Worked problems in nanobody design against a DUF4847 domain

Target, a DUF4847 domain-containing protein from Bacteroides: MTGKMNIKTIGSLLLTFVMLFTFSACNDEDDVLEIFNGKTWKLTRLTTEGSKRQFYEGLWGSEKEEETSRDRLKQDGNFVLDFNLANVNGETTGTAEAHGFQASINNARVVVDGNKRTISITGKVSGSEKDQLGRAFINGLPNVFKYEGDSNSLTLYFKDGNTTKVMGFAAQ
Starting binder, a nanobody of 113 residues: EVQLVESGGGVVQPGGSLRLSCVASRIDFSGSRMAWYRQTPGNQRDWLATINPDGSTNYADSVKGRFTVSRDNAKNTVYLQMNSLRPEDTALYYCRDKVKSYWGQGTLVTVSS

Computed backbone of the complex, before any changes:
């Protein structure tokens, strides 16, 4: 808690100082950069929208496959997502890279609308992903359409057939 | 914390070659996934190449065939061999530890006649 409060306290103090004179930080696109940039997002959940489950039913075919994915998820550098966005002429665009267990997306194009809280990710998958969580993660990323989050927590909403699913992330 | 120090940048003529080095400290280098990026003024940082702990590599299309990433785990060093350089390759070059998400300070490469 102390580390999160220190980060939030620093951000809050900066906002308080600026609010009195130049609270013209009315540009939602600048807030987008603070959410997305400067950190590695580690996957924490991948489930159906509205579900309290960490992972949706049927993601794995067996308990052994699930255990294997969870062990791999614990390893640093697996199931991570990074963004490098910029505001250019009123648009928030840039790149993303992601790594599952074996497959990656190395230079995806990203467009974010901070007012509507929409996001698109367009990129090529490198490698072949045999881990079931890795497949769900890597194949889900190009289907994201909406986000929620702050500097420490990010949720991406994506279409999977007729259902909406979510990927939850924590900042590292 | 982790420190990454790039070196080997400089001025080179078109068609020339240059080898960049990035020395890492305070990391488990043999288990790291290391990458190279470049940035020109006013533009976003572009990913160029990644080398995995097992030595396998991936390249951006813009540099494939001209650039080679390699590693020497005994020296905690990742390299970027750049061949057939073009004026468009002029940039600040960064290395990155993708496991812990640390960046170096960059080394400048200028390609001009």
């Amino acid at each position: 808690m102390t580390g999160k409060m220190n980060i939030k306290t620093i951000g809050s103090l900066l906002l308080t100082f600026v609010m009195l004179f130049t609270f013209s930080a009315c540009n939602d696109e600048d807030d987008v950069l603070e959410i997305f940039n400067g950190k590695t997002w580690k996957l924490t959940r991948l489930t159906t929208e509205g579900s309290k489950r960490q992972f949706y039913e049927g993601l794995w075919g067996s308990e052994k496959e699930e255990e294997t994915s969870r062990d791999r998820l614990k390893q640093d550098g697996n199931f991570v997502l990074d963004f490098n966005l910029a505001n250019v002429n009123g648009e928030t665009t840039g790149t993303a890279e992601a790594h599952g267990f074996q497959a990656s997306i190395n230079n995806a194009r990203v467009v974010v609308d901070g007012n509507k809280r929409t996001i698109s990710i367009t990129g090529k998958v490198s490698g072949s992903e045999k881990d079931q969580l890795g497949r769900a993660f890597i194949n889900g990323l190009p289907n994201v359409f909406k986000y929620e989050g702050d500097s420490n927590s990010l949720t991406l909403y994506f279409k999977d057939g007729n259902t909406t699913k979510v990927m939850g992330f924590a900042a590292q | 914390e982790v420190q990454l120090v790039e070196s080997g940048g400089g001025v080179v003529q078109p068609g020339g070659s240059l080898r960049l080095s990035c020395v890492a400290s305070r990391i488990d280098f043999s288990g790291s996934r290391m990458a190279w990026y470049r940035q020109t003024p006013g533009n976003q940082r572009d990913w160029l190449a990644t080398i995995n702990p097992d030595g396998s590599t991936n390249y951006a299309d813009s540099v494939k065939g001209r650039f080679t990433v390699s590693r020497d785990n005994a020296k905690n060093t990742v390299y970027l061999q750049m061949n057939s350089l073009r004026p468009e390759d002029t940039a600040l070059y960064y290395c990155r530890d993708k496991v812990k998400s640390y960046w170096g300070q960059g080394t400048l490469v200028t390609v001009s006649s």

Residues are numbered sequentially along each chain shown, not by an antibody scheme. The site on the target combines strand residues, among them D82, N84, E97 and H99, with loop residues such as T40, D76, G77, N106 and S126. Three of these, D76, D82 and E97, are acidic. The starting binder meets them with basic side chains: in CDR3, R96 forms salt bridges with D82 and E97, K98 with E97, and K100 with D76. In CDR1, R33 hydrogen-bonds to H99 and to the backbone of G77. Framework residues Y37, Q44, R45 and W47 add contacts at E97, N84 and N106.

All structures and outcomes here are computed, not measured; the binding effects are plausible, but they remain predictions. Each trial mutates the incumbent, the best design so far.

1. Problem: R33 sits in CDR1 of the binder. What does R33Y do?
Solution: The mutation is predicted to diminish binding greatly, so the starting design remains the incumbent. R33 hydrogen-bonds to target H99 and the backbone of G77, and also packs against H99. With Y33 the model finds no trustworthy placement, so no new contacts can be read. Tyrosine is aromatic but uncharged, and probably cannot stand in for the long, basic arginine.

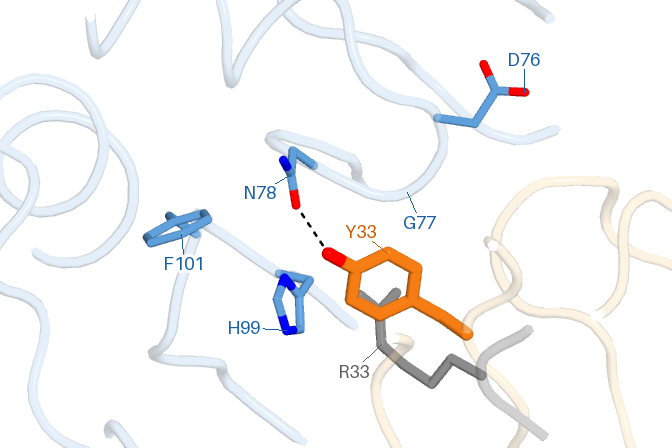
Close-up of R33Y near target residues D76, G77, N78, H99 and F101, with the old side chain in gray, the new one in orange and the target in blue. Dashes in these pictures mark polar contacts in a single prediction; some don't hold up in repeat predictions, and the text doesn't count them.

2. Problem: Three mutations go in together: T50I in CDR2, and R96K and S101E in CDR3. Is the charge kept at position 96 enough?
Solution: No; the triple mutant is expected to be a much weaker binder, and the incumbent stays. Before, R96 bridges D82 and E97, S101 hydrogen-bonds to T40, and T50 only grazes N106. Afterwards the pose is too uncertain to interpret. E101 brings a negative charge to an acidic site, a likely handicap, but the three effects cannot be separated.

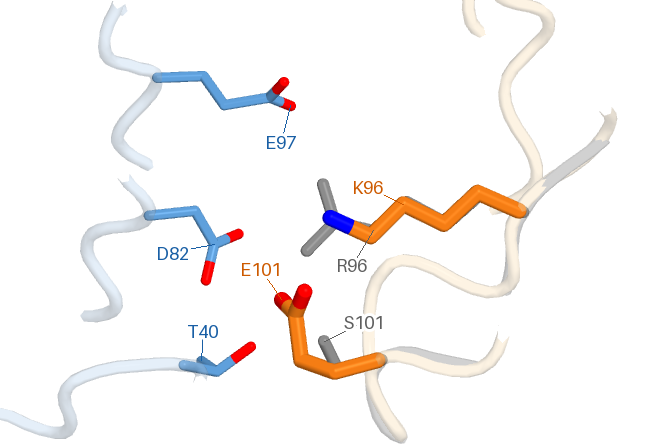
Close-up of R96K and S101E, laid onto the earlier design's pose, with target residues T40, D82 and E97.

3. Problem: Now R96W is tried alone. Can a large aromatic ring replace the CDR3 arginine?
Solution: The variant underperforms the incumbent in silico, which is therefore kept. R96 holds salt bridges with the target's D82 and E97. The modelled complex with W96 is unreliable, so its contacts stay unknown. Tryptophan is both bulky and uncharged, a combination that probably fits poorly beside two acids.

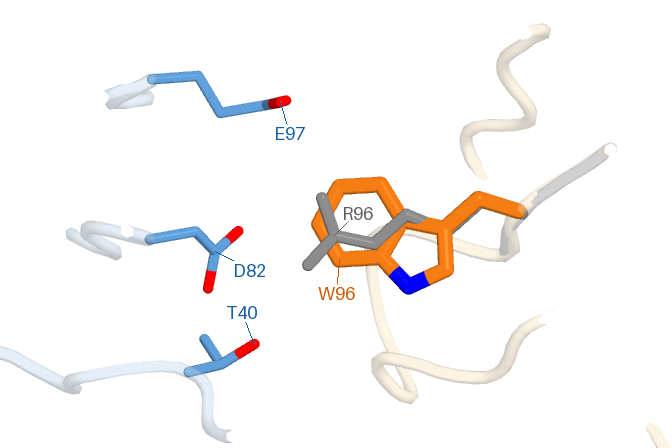
Close-up of R96W, laid onto the earlier design's pose, with target residues T40, D82 and E97.

4. Problem: R33Y returns, joined by V99N and S101P in CDR3. How does this combination fare?
Solution: It is expected to be a weaker binder, and the incumbent does not change. The mutations replace R33, with its contacts to G77 and H99; V99, which packs on D76; and S101, which hydrogen-bonds to T40. No dependable arrangement emerges for the new residues. Losing the basic side chain at 33 probably hurts, as trial 1 suggests; the shares of N99 and P101 are unknown.

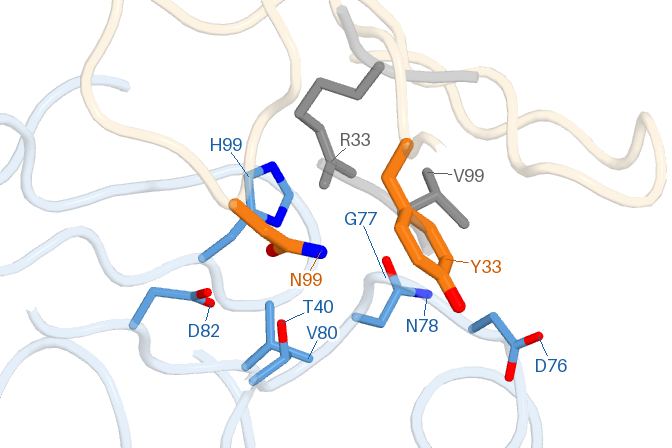
Close-up of R33Y and V99N with target residues T40, D76, G77, N78, V80, D82 and H99.

5. Problem: R96Y, K100G and S101V change three CDR3 positions at once. What follows?
Solution: Binding is predicted to diminish sharply, leaving the incumbent in place. The old side chains supply salt bridges from R96 to D82 and E97 and from K100 to D76, plus the S101 hydrogen bond to T40. The new pose cannot be trusted in detail. Two positive charges are removed from an acidic site, which probably costs binding, though no single mutation can be blamed.

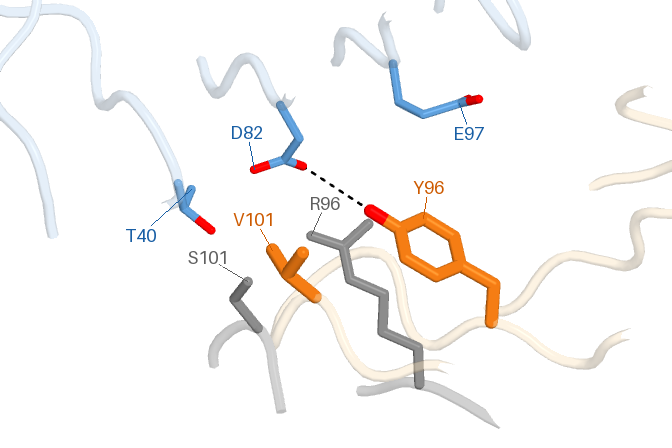
Close-up of R96Y and S101V with target residues T40, D82 and E97.

6. Problem: R96H swaps the same arginine for a smaller ring that is mostly neutral. Does it follow R96W?
Solution: It does not: R96H outperforms the incumbent in silico and becomes the new incumbent. H96 itself has no steady contact with the target, so both R96 salt bridges are gone, as is the packing of Y37 on E97. Instead the pose shifts. R33 gains a hydrogen bond to N78, N52 one to the backbone of Q102, and D54 one to Q102. These gains may offset the losses, but the contacts do not settle why the balance is favorable.

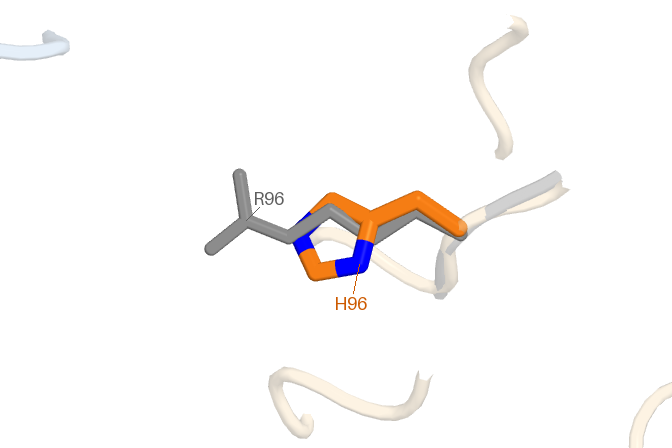
Close-up of R96H, with the old binder laid onto the new pose; no target residue is close enough to be drawn.

7. Problem: Y59, at the end of CDR2, is mutated to lysine in the H96 incumbent. What does Y59K do?
Solution: It is predicted to diminish binding, so the H96 design is retained. Y59 lightly touches the target's S126, while K59 lightly touches N107 instead. The pose moves, and V99 no longer packs on G77. An aromatic side chain has become a flexible charged one, but such faint contacts explain the result only in part.

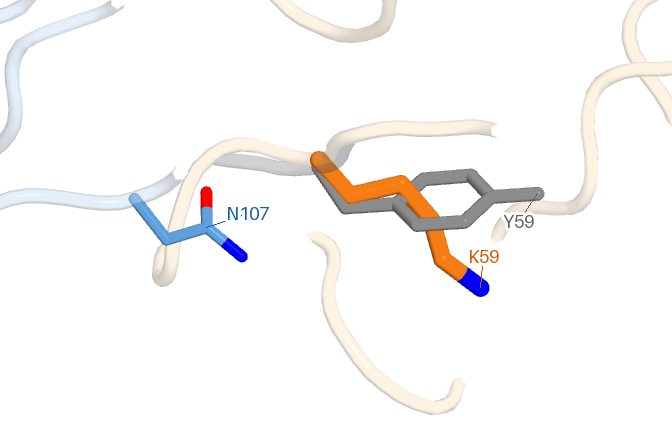
Close-up of Y59K, with the old binder laid onto the new pose, and target residue N107.

8. Problem: D54S, S56Y and N58V alter CDR2 together. Can the loop absorb them?
Solution: Apparently not, since the variant is expected to be a far weaker binder and the incumbent stands. D54 hydrogen-bonds to Q102. N58 hydrogen-bonds to S104 and the backbone of Q102 and packs on S126, while S56 makes only a slight contact with Q102. The mutant's placement is unclear. Valine cannot hydrogen-bond through its side chain, so V58 probably gives up polar contacts, but the other two mutations may matter as well.

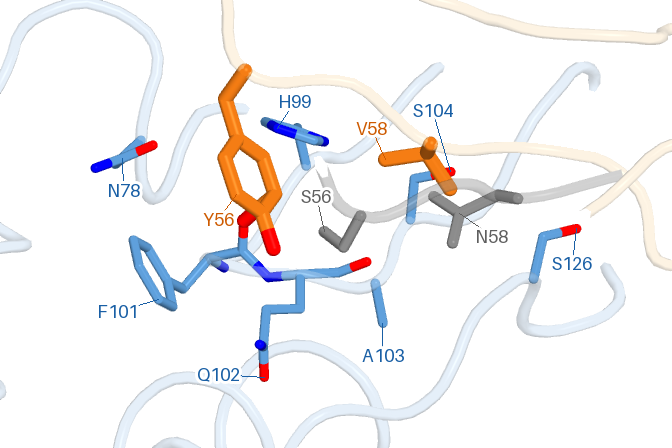
Close-up of S56Y and N58V with target residues N78, H99, F101, Q102, A103, S104 and S126.

9. Problem: D54W and N58Y bring large rings to CDR2, and V99N brings an amide to CDR3. Is this better?
Solution: The trio underperforms by a wide margin in silico, and the H96 incumbent survives. At stake are the D54 bond to Q102, the N58 contacts with Q102, S104 and S126, and the packing of V99 on D76 and G77. The model gives no firm replacement for any of them. Added bulk in CDR2 is a plausible cause, but the mutations are not tested apart.

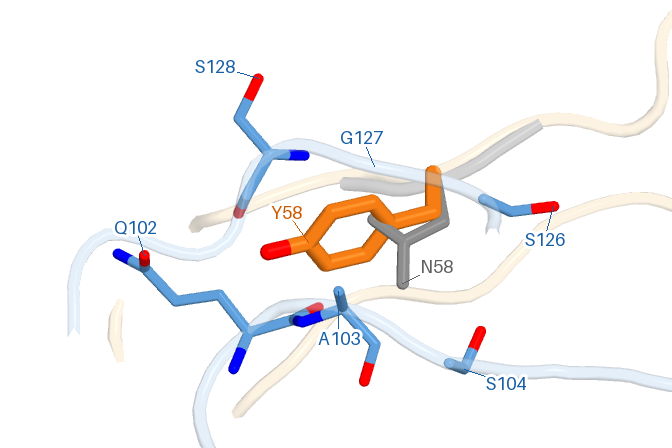
Close-up of N58Y, laid onto the earlier design's pose, with target residues Q102, A103, S104, S126, G127 and S128.

10. Problem: N58D and V99T are combined with H96R, which restores the original arginine. What is the joint effect?
Solution: The set is predicted to boost binding strongly, and it becomes the incumbent. R96 again bridges D82 and E97. D58 hydrogen-bonds to N106 and S126 and packs on S126, replacing N58's contacts with Q102 and S104. T99 touches D76 and G77 more lightly than V99 did. As the pose shifts, Y37 packs on E97, Q44 bonds to the backbone of N84 and W47 packs on N107, whereas the bonds from R33 to N78 and from N52 and D54 to Q102 vanish. Restored charge pairing probably helps, but the credit belongs to the set.

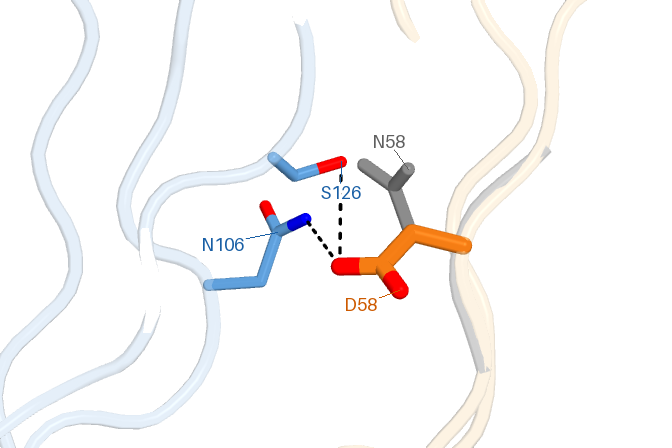
Close-up of N58D, with the old binder laid onto the new pose, and target residues N106 and S126.

11. Problem: D58N and T99V undo two of those mutations, while G31S is added in CDR1. Does R96 suffice without them?
Solution: Seemingly not: this variant is expected to be a much weaker binder, and the incumbent holds. N58 still packs on S126 but loses D58's hydrogen bonds to N106 and S126. V99 packs on D76, and R33 gains a hydrogen bond to H99. Neither G31 nor S31 steadily touches the target. The lost polar contacts at 58 probably matter, though T99V and G31S came along too.

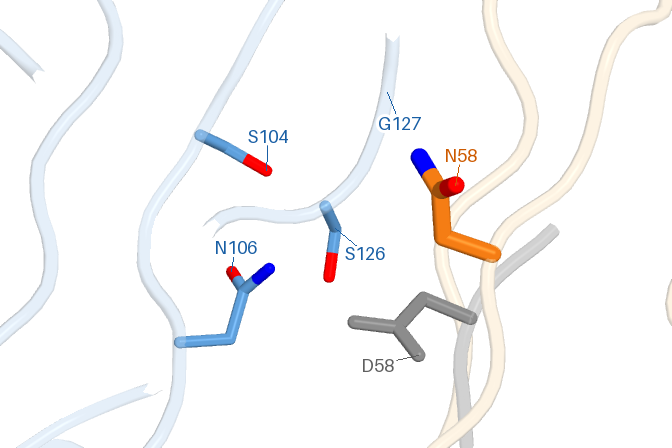
Close-up of D58N with target residues S104, N106, S126 and G127.

12. Problem: T50I, R96M and K98R are made together. Can an added arginine at 98 make up for losing the one at 96?
Solution: Binding is predicted to diminish greatly, so the incumbent is unchanged. It has R96 bridging D82 and E97, K98 bridging E97 and hydrogen-bonding to N106, and T50 just reaching N106. The replacement contacts cannot be resolved. Methionine cannot form R96's salt bridges, a probable part of the loss, but K98R and T50I remain untested alone.

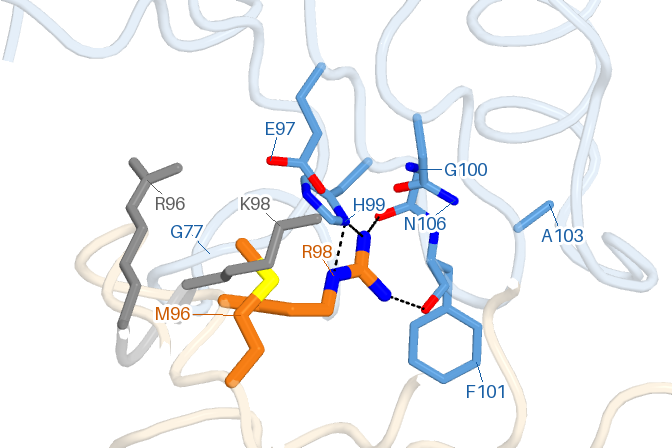
Close-up of R96M and K98R with target residues G77, E97, H99, G100, F101, A103 and N106.

13. Problem: T50S, D58T and K100Q exchange side chains for smaller or neutral ones. What is the cost?
Solution: The variant falls far behind the incumbent in silico and is dropped. Q100 makes no steady contact, so K100's salt bridge with D76 is lost. T58 only brushes N106 and S126, where D58 had hydrogen bonds. S50 touches N106 as slightly as T50 did, and S101 gains a hydrogen bond to T40. Removing charge at 58 and 100 is the likelier cause, without showing which counts more.

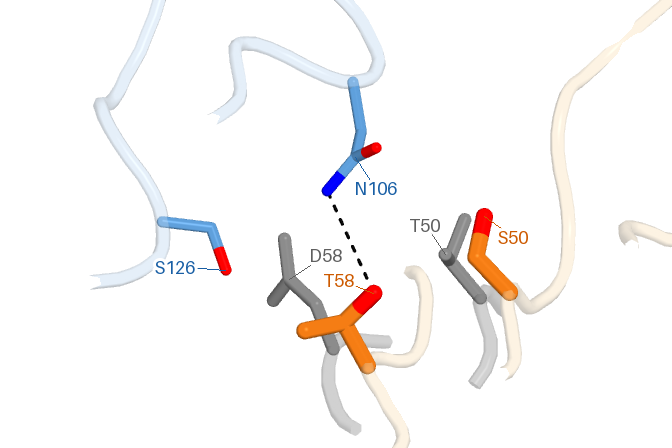
Close-up of T50S and D58T with target residues N106 and S126.

14. Problem: T99 lies near D76 and G77 on the target. What if T99Y fills that space?
Solution: T99Y is expected to be a far weaker binder, and T99 is kept. Threonine makes only light contact with D76 and G77, and the tyrosine variant has no pose worth reading closely. Because this mutation stands alone, the result belongs to it; the ring is probably too large here.

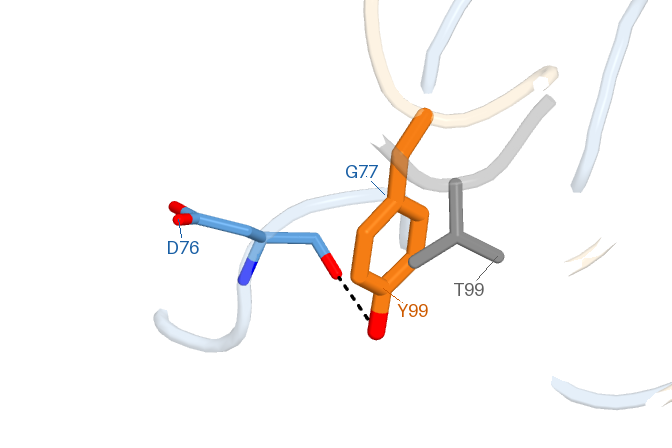
Close-up of T99Y with target residues D76 and G77.

15. Problem: R33Q keeps a polar side chain in CDR1 but drops the charge. Is polarity enough?
Solution: It is not, as binding is predicted to diminish greatly and the incumbent remains. Q33 is well occupied, hydrogen-bonding to H99, S104 and the backbone of S126 and packing on A103. T50 and N52 also gain contacts. Yet the pose shifts, and the salt bridges from R96 to D82 and from K100 to D76 disappear, along with Q44's bond to the N84 backbone. Losing charge pairs probably outweighs the new polar contacts.

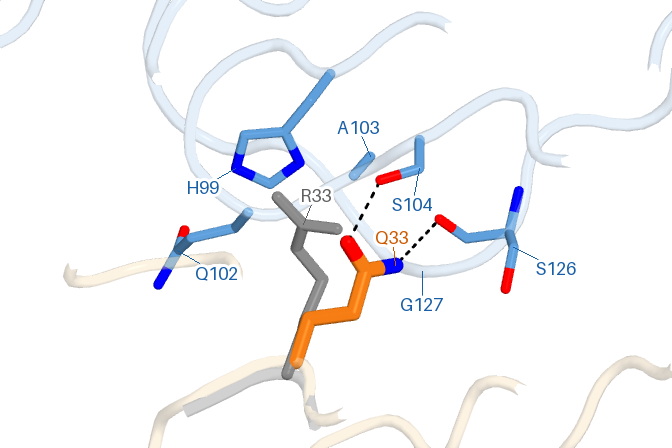
Close-up of R33Q, with the old binder laid onto the new pose, and target residues H99, Q102, A103, S104, S126 and G127.

16. Problem: R33S shortens the same side chain further. Does a small residue do better?
Solution: R33S also underperforms badly in silico, so R33 stays. S33 hydrogen-bonds to the backbone of Q102 instead of G77. T50 gains a bond to N106, N52 one to S126, and K98 packs on H99. Against that, K100 loses its salt bridge with D76, D58 its bond to S126, and Q44 its bond to the N84 backbone. Serine is short and neutral, and probably cannot do arginine's work.

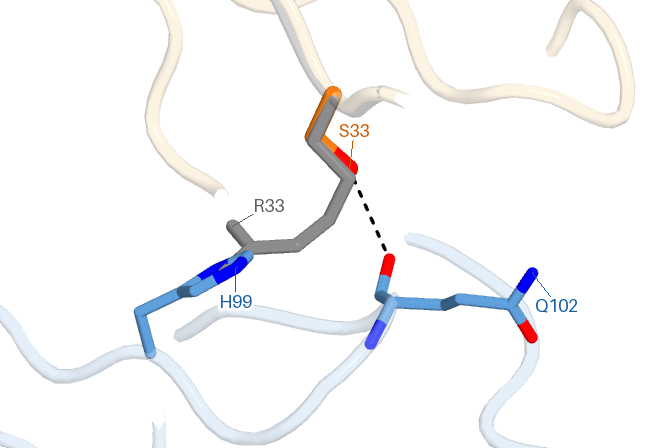
Close-up of R33S, with the old binder laid onto the new pose, and target residues H99 and Q102.

17. Problem: T50V trades a hydroxyl for a methyl at a CDR2 position that barely meets the target. Does it matter?
Solution: Hardly: T50V is predicted to leave binding about level, and the incumbent is kept. Both T50 and V50 touch N106 only lightly. Elsewhere, R45 gains a backbone hydrogen bond to N84 and W47 packs on E97, while R33, Q44 and D58 lose hydrogen bonds to G77, N84 and S126. The similar size of the two side chains may explain the small effect.

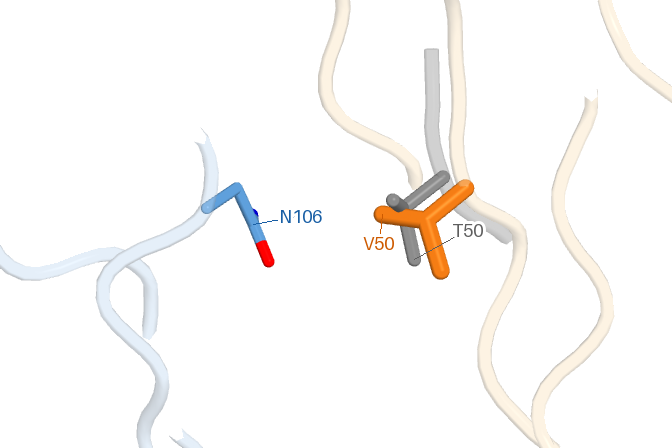
Close-up of T50V with target residue N106.

The best design overall is the incumbent from trial 10, predicted to bind far better than the start. It differs from the start by N58D and V99T, with R96 back in place.

Final binder: EVQLVESGGGVVQPGGSLRLSCVASRIDFSGSRMAWYRQTPGNQRDWLATINPDGSTDYADSVKGRFTVSRDNAKNTVYLQMNSLRPEDTALYYCRDKTKSYWGQGTLVTVSS

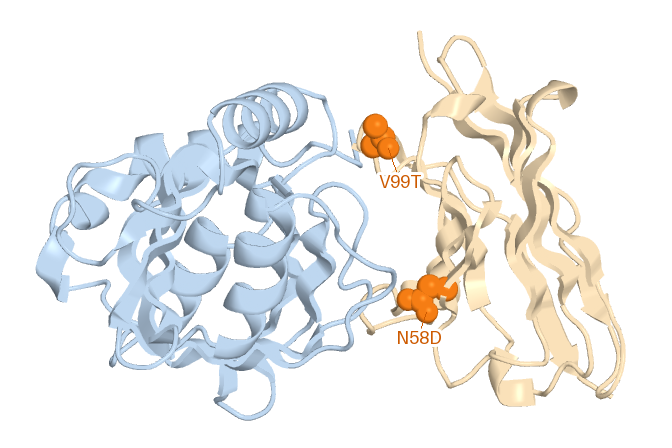
The whole final complex, with the target in pale blue, the binder in pale orange and the side chains that differ from the start as orange spheres.

What does this target want from a binder? The predictions favor basic side chains facing its acidic patch. Position 33 is the clearest case: tyrosine, glutamine and serine each fail alone, so a long, basic arginine is favored there. At 96, arginine bridges D82 and E97 in the best design. Histidine improved on the start, so that charge is not indispensable in every pose, but tryptophan did worse. Lysines at 98 and 100 pair with E97 and D76; their replacements lost only in company, so their individual worth is less certain.

Position 58 appears to suit a small acidic side chain that can reach N106 and S126, though aspartate was never tested alone. Position 99 favors a modest side chain and tolerates tyrosine poorly; whether threonine beats valine is unresolved. Position 50 accepts threonine or valine about equally, and Y59 is better left than changed to lysine. Framework residues Y37, Q44 and W47 also make contacts, but were not varied.

The predictions advise against neutralizing R33, crowding position 99 or giving up the CDR3 charges without compensation. Adding negative charge near D76, D82 and E97 also looks unwise, though S101E was tried only alongside other mutations.